Substitutions in a minibinder against an archaeal H protein

The target is the probable glycine cleavage system H protein from Thermoprotei archaeon.

Target sequence: MSDVLFYKEYKVLKGILYTRTHEWIKVEDKKGIVGITDYAQKKLRDIVYVEEPEIGKRVKRGEVLTVVESVKAVGEIYAPVSGTIVGWNERLSEDPSIVSTDPYGEGWIVALEIENREELKELLNAEEYIKVLEEEESSH

Starting binder sequence: SILEFLKKLPDDEAKEFQEPMIELVKALKEAKRLGKMPSKDEPVVVFTTKNGRYAMTYDRIIKLNQ

Predicted structure:
Amino acid sequence: MSDVLFYKEYKVLKGILYTRTHEWIKVEDKKGIVGITDYAQKKLRDIVYVEEPEIGKRVKRGEVLTVVESVKAVGEIYAPVSGTIVGWNERLSEDPSIVSTDPYGEGWIVALEIENREELKELLNAEEYIKVLEEEESSH
Amino acid sequence: SILEFLKKLPDDEAKEFQEPMIELVKALKEAKRLGKMPSKDEPVVVFTTKNGRYAMTYDRIIKLNQ
Repeated sequence: MSDVLFYKEYKVLKGILYTRTHEWIKVEDKKGIVGITDYAQKKLRDIVYVEEPEIGKRVKRGEVLTVVESVKAVGEIYAPVSGTIVGWNERLSEDPSIVSTDPYGEGWIVALEIENREELKELLNAEEYIKVLEEEESSH
Repeated sequence: SILEFLKKLPDDEAKEFQEPMIELVKALKEAKRLGKMPSKDEPVVVFTTKNGRYAMTYDRIIKLNQ
């Protein structure tokens, strides 16, 4: 059961894993659903486009999965773990604003088949991710 | 470019461009699928904000005289 934490206005979901670059991954067995955090979507603001990723492409952790564009910014979405892109949220081609209205649910972006489960141990839980937010918000 | 133009606007003004930009992206994707991409200066989306009337081409925003 996931509970919610807040750091300022930024929502952070418990029970999923985070990167320092503001991606989240929800893991079920060998599959992972990836999206961007509430913090990331708020920093991007008015999202207008999510690029369809290359389905079938193998990526290493830290490689670009796809791109999100807003009216003022472009954000690259990095792979939290190595794996193969097996799907994406096609609803985003019609309504990319779902990433903003439900970033941890219906706003998911990419589905991965996870290659190396050991890499999950290097990801952050919600409490550790909040420390990342604190550090970013304390720098000018 | 479109992003460079929008970065200079206050956030509340830039927000009015979200829906037109979504429509632009959809239109360009369909144009590419059909092999009928617009020419460089061809307006693709025309819309109005509280600050005026605009057109978007595939790579820039033009404020229209009204």

All structures and binding outcomes here are computed predictions, with no measurements behind them.

Round 1 combines L6M, D11P and Q18E. Is the variant better, worse or tied with the starting design? Worse, by prediction. In the starting binder, L6 rests against target V71, D11 forms salt bridges with target R45 and K72, and Q18 hydrogen-bonds to the backbone of target I47. The variant cannot be placed reliably. Proline removes a charge and glutamate brings an acid near target D46, but the loss cannot be assigned to any one substitution.

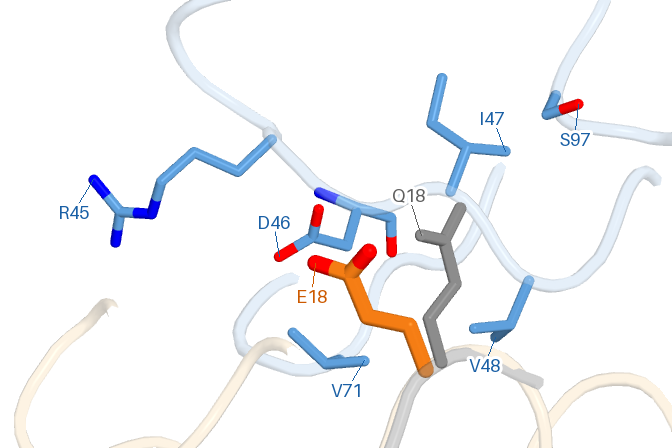
Q18E laid onto the earlier pose near target D46, I47 and V48, with the old side chain gray, the new one orange and target residues blue. The close-ups each come from a single predicted structure, whose polar contacts are dashed; a bond that most other predictions lack is treated as absent in the text.

True or false: L9F, in round 2, weakens binding. True, predicted binding is weaker, and the starting design remains the current lead. Binder L9, in the loop between the first two helices, makes a backbone hydrogen bond with target K72. With phenylalanine, the binding position is uncertain. A backbone contact does not explain a side-chain preference, though the ring may disturb the loop.

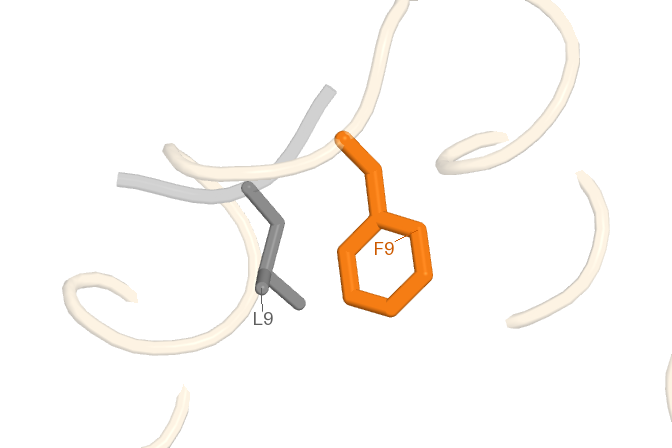
L9F, with no target residue close enough to be drawn.

Is L6A, in round 3, tolerated without loss of affinity? Yes, and predicted affinity even improves, making this the current lead. Alanine in the first helix still touches target V71, and binder F17 now reaches that valine too, while binder K7 eases away from target K72. The smaller side chain may let the helices settle differently around the valine.

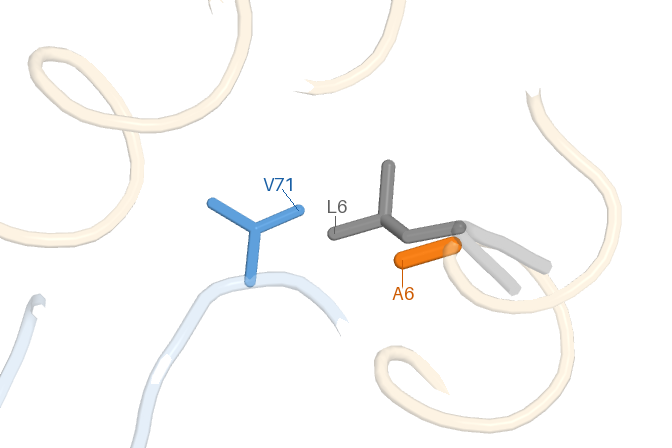
L6A beside target V71.

Which tag fits D11T in round 4: better, worse or tie? Worse, and by a large predicted margin. Binder D11, at the start of the second helix, pairs with the positive charges of target R45 and K72. Neutral threonine cannot form those salt bridges, a likely reason that no dependable complex emerges.

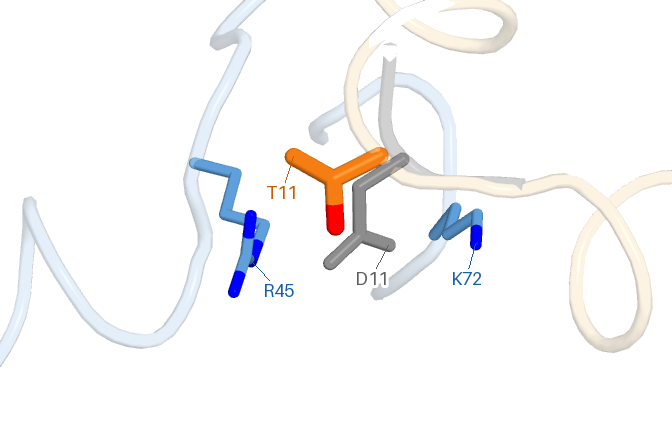
D11T laid onto the earlier pose, with target R45 and K72.

True or false: K29E, in round 5, makes a weaker binder. True, according to the prediction. Binder K29, farther along the second helix, only grazes target S93, yet the glutamate variant has no well-defined placement. So slight a contact explains little, although the reversed charge could be repelled by nearby acids such as target E94.

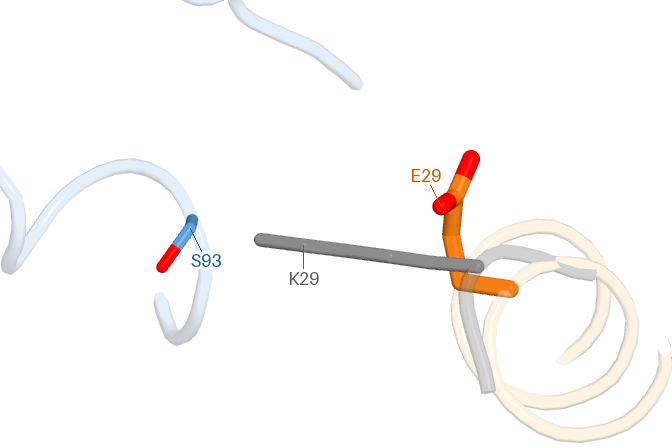
K29E beside target S93.

Can the binder take D11Q in round 6 without losing affinity? No, computed affinity falls steeply. Glutamine is longer than aspartate and can form hydrogen bonds, but it has no charge to pair with target R45 and K72, and the binding geometry becomes unclear. Together with the threonine result, this suggests that polarity alone is insufficient here.

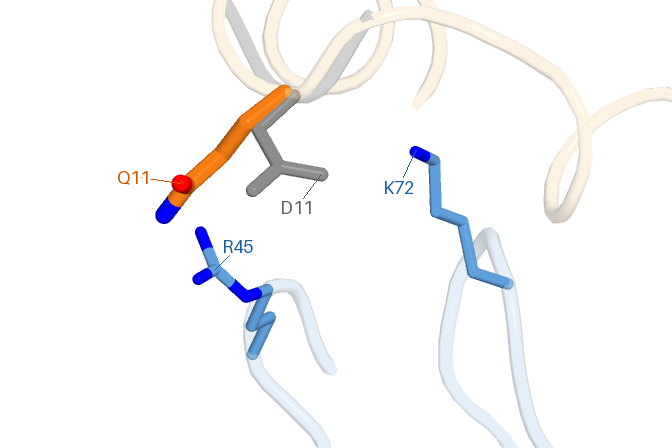
D11Q laid onto the earlier pose, with target R45 and K72.

Round 7 brings K7Y, K15R and V25Y together. Better, worse or tie? Far worse in predicted binding. In the current lead, K7 brushes target K72, K15 forms a salt bridge with target D46, and V25 lies against target Y49. All three replacements add bulk, which might crowd the interface, but without a trustworthy structure their separate effects are unknown.

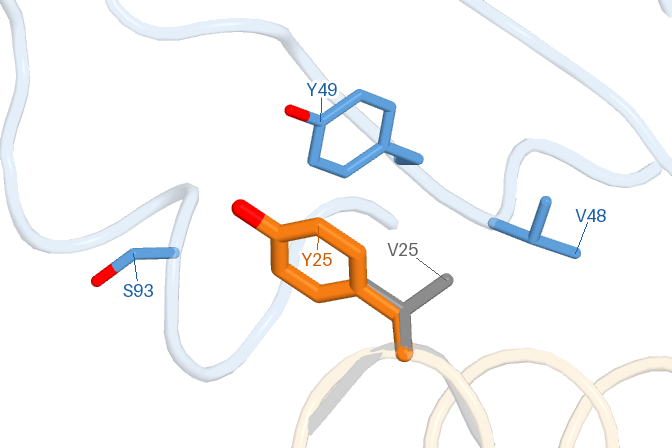
V25Y laid onto the earlier pose, with target V48, Y49 and S93.

True or false: K15Y, in round 8, loosens the binder's hold. True, modelled binding weakens. Binder K15 lies against target D46 and complements its negative charge. Tyrosine offers a rigid, neutral ring instead, and its contacts cannot be established. Losing the salt bridge is a plausible cause.

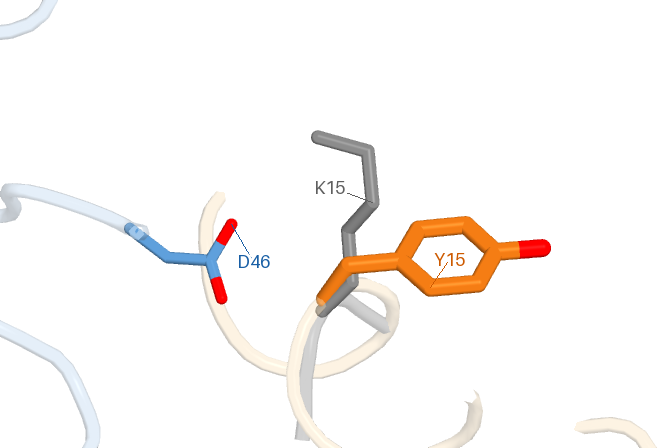
K15Y beside target D46.

Does affinity survive L3A in round 9? No, the predicted loss is large. Binder L3 sits against target K72, whose long hydrocarbon stem offers a nonpolar surface despite its charged tip. The alanine variant finds no convincing position, perhaps because a methyl group is too short to cover that surface. The same trimming that helps at binder position 6 is costly one turn away.

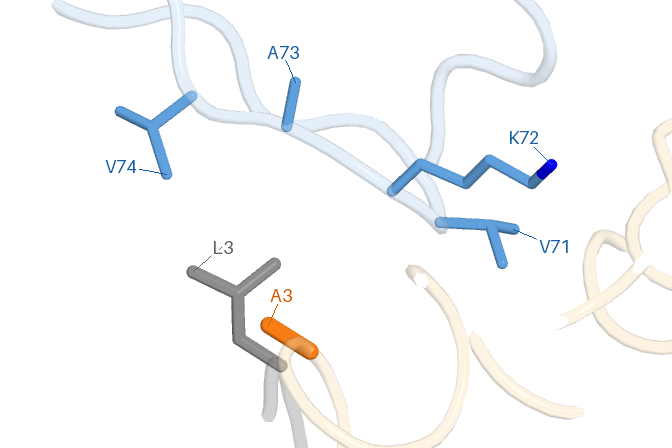
L3A with target V71, K72, A73 and V74.

How should K29R in round 10 be tagged: better, worse or tie? Better, by prediction, and it joins L6A in the current lead. Where lysine scarcely reaches target S93, arginine presses against it and hydrogen-bonds to its backbone. Arginine keeps the positive charge while adding reach and a broad group of hydrogen-bond donors, which probably suits a backbone carbonyl.

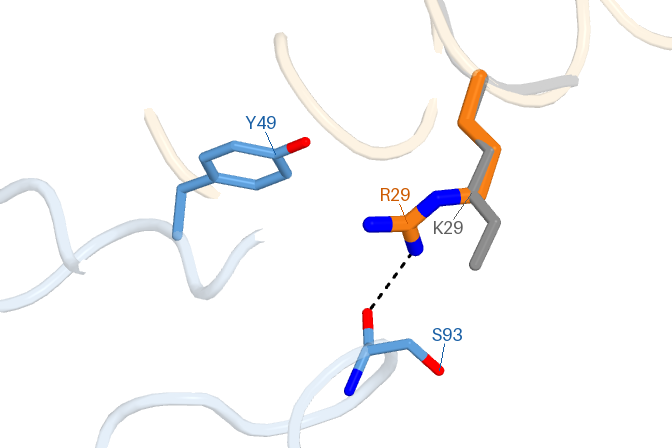
K29R with target Y49 and S93.

True or false: R29Q, in round 11, weakens binding. True, it is expected to be much weaker. The contacts of binder R29 with target S93 give way to an unresolved arrangement. Glutamine can donate hydrogen bonds but is shorter and neutral. With arginine ahead of lysine, and both glutamate and glutamine losing ground, this position appears to favor length and positive charge.

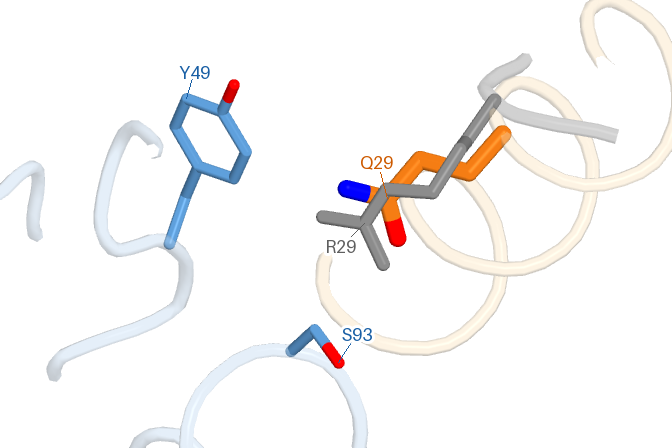
R29Q with target Y49 and S93.

Is V25Y on its own tolerated in round 12? Yes, and computed affinity rises, so it is carried forward with L6A and K29R. Valine touches target Y49, whereas tyrosine spans both V48 and Y49, plausibly burying more nonpolar surface. Binder R29 shifts its hydrogen bond from the backbone of target S93 to that of V50. Meanwhile, binder K15 loses its packing against target D46, and binder K26 its hydrogen bond to the backbone of target E94. A substitution from a losing combination, as in round 7, can thus help in another setting.

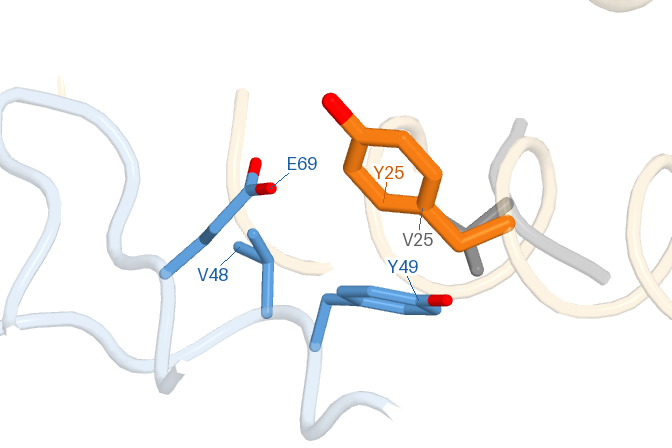
V25Y with target V48, Y49 and E69.

Better, worse or tie for Q18K in round 13? Roughly a tie in predicted binding, so the current lead keeps glutamine. Both side chains lie against target D46 and V48, but lysine gives up the hydrogen bond to the backbone of target I47. That bond may contribute little, or a positive charge near the target's aspartate may offset its loss.

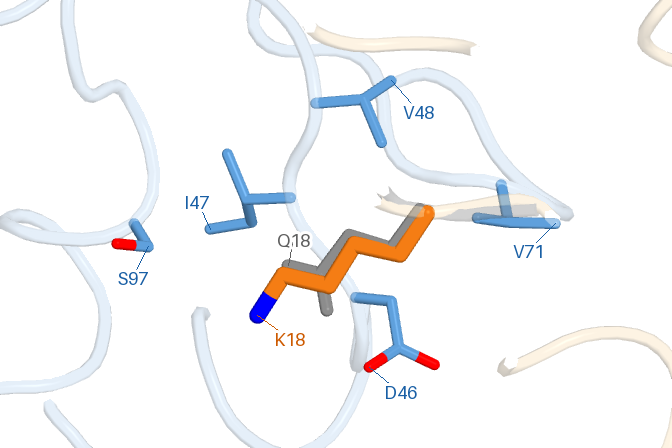
Q18K with target D46, I47, V48 and V71.

True or false: A6F, in round 14, makes a weaker binder. True, predicted affinity drops, and alanine stays. Phenylalanine touches target V71 just as alanine does, and binder K15 even regains its packing against target D46. These contacts do not account for the loss, though a rigid ring may fit the space poorly.

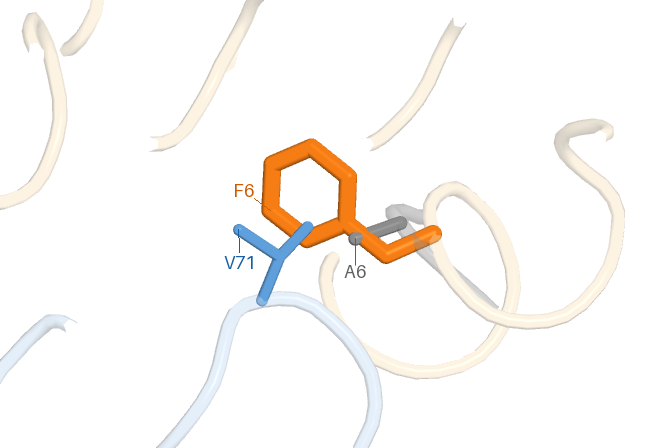
A6F beside target V71.

Are A6L, Q18K and Y25V tolerated together in round 15? No, much of the predicted affinity is lost. In the current lead, A6 meets target V71, Q18 bonds to the backbone of target I47, and Y25 covers target V48 and Y49. The variant's contacts are too uncertain to compare. Two earlier gains are reversed at once, which may explain the decline, but neither reversal is isolated.

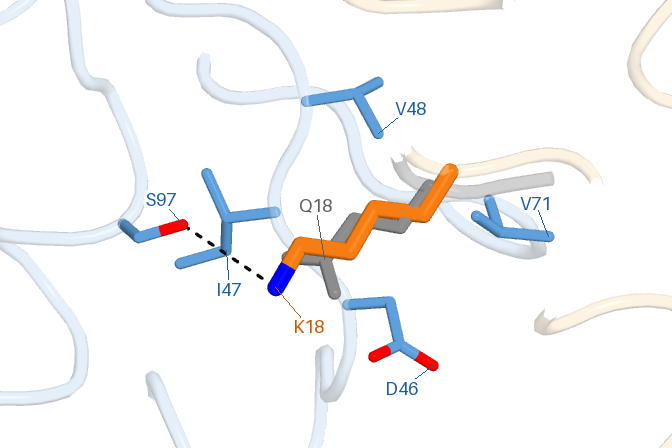
Q18K, one of the round's substitutions, with target D46, I47, V48 and V71.

Round 16 combines I2R, A6L and Q18K. Is that better, worse or a tie? Better, by prediction, and all three enter the current lead. Binder position 2 has no lasting target contact with either side chain, and L6 touches target V71 as alanine does. Binder K18 lacks glutamine's bond to target I47, but keeps the contacts with target D46 and V48, adds a salt bridge to that aspartate and reaches target V71. Binder Y25 gains contact with target E69, while binder L3 leaves target A73. No single substitution earns the credit, especially as Q18K alone only ties.

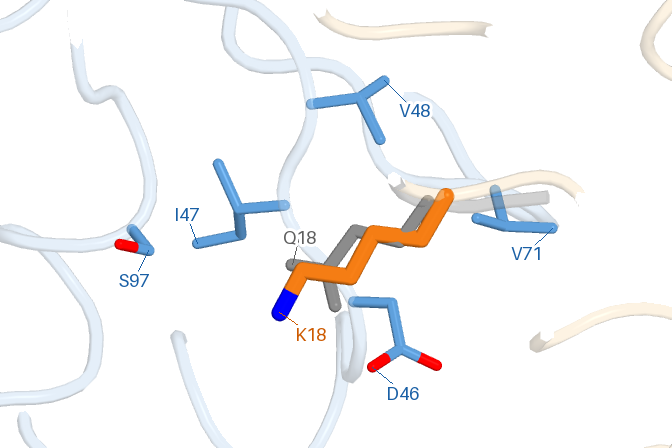
Q18K among target D46, I47, V48, V71 and S97.

True or false: Y58R, in round 17, weakens binding. False; predicted binding hardly moves, and the substitution is not kept. Binder position 58 lies in a loop where neither tyrosine nor arginine consistently meets the target, which probably explains why so large a chemical change matters so little.

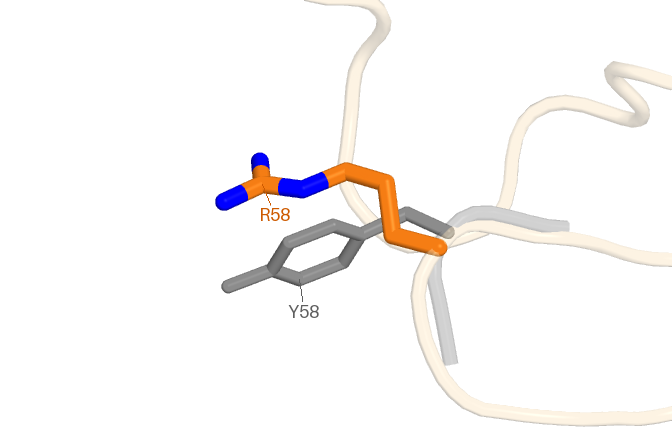
Y58R, with no target residue near enough to be drawn.

The best design overall comes from round 16. It carries I2R, Q18K, V25Y and K29R, with position 6 back at its original leucine. It is predicted to bind far better than the starting design, through a confidently modelled interface.

Final binder sequence: SRLEFLKKLPDDEAKEFKEPMIELYKALREAKRLGKMPSKDEPVVVFTTKNGRYAMTYDRIIKLNQ

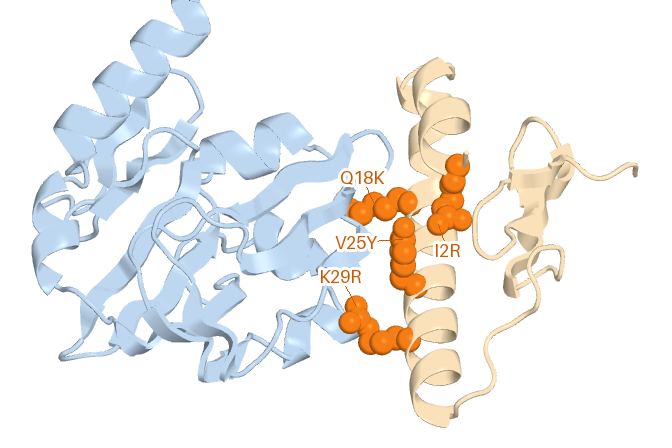
The whole final complex, with the target pale blue, the binder pale orange and side chains that differ from the start as orange spheres.

What, then, does this target want from a binder? The predictions favor nonpolar cover for target V48, Y49 and V71, surrounded by complementary charges. Binder M21 covers target V48 and V71, and binder I22 meets target V48 and P96, though neither position is varied. At binder position 25 they favor tyrosine, which spans target V48 and Y49 and, in the final design, hydrogen-bonds to target E69. In the binder's first helix, they favor leucine at position 3 against target K72 and, depending on the other substitutions, alanine or leucine at position 6 against target V71. Binder K7 and the backbone hydrogen bond at L9 also hold target K72.

Among the charges, the predictions favor aspartate at binder position 11 for target R45 and K72, and lysine at binder position 15 for target D46. Binder position 18 accepts glutamine or lysine, and binder K26, also unvaried, pairs with target E94. Arginine does best at binder position 29, reaching target Y49, S93 and the backbone of V50. The changes to avoid in the binder, by these predictions, are neutralizing position 11, trimming position 3 to alanine, removing the positive charge at 29, and placing aromatic rings at 6, 9 or 15.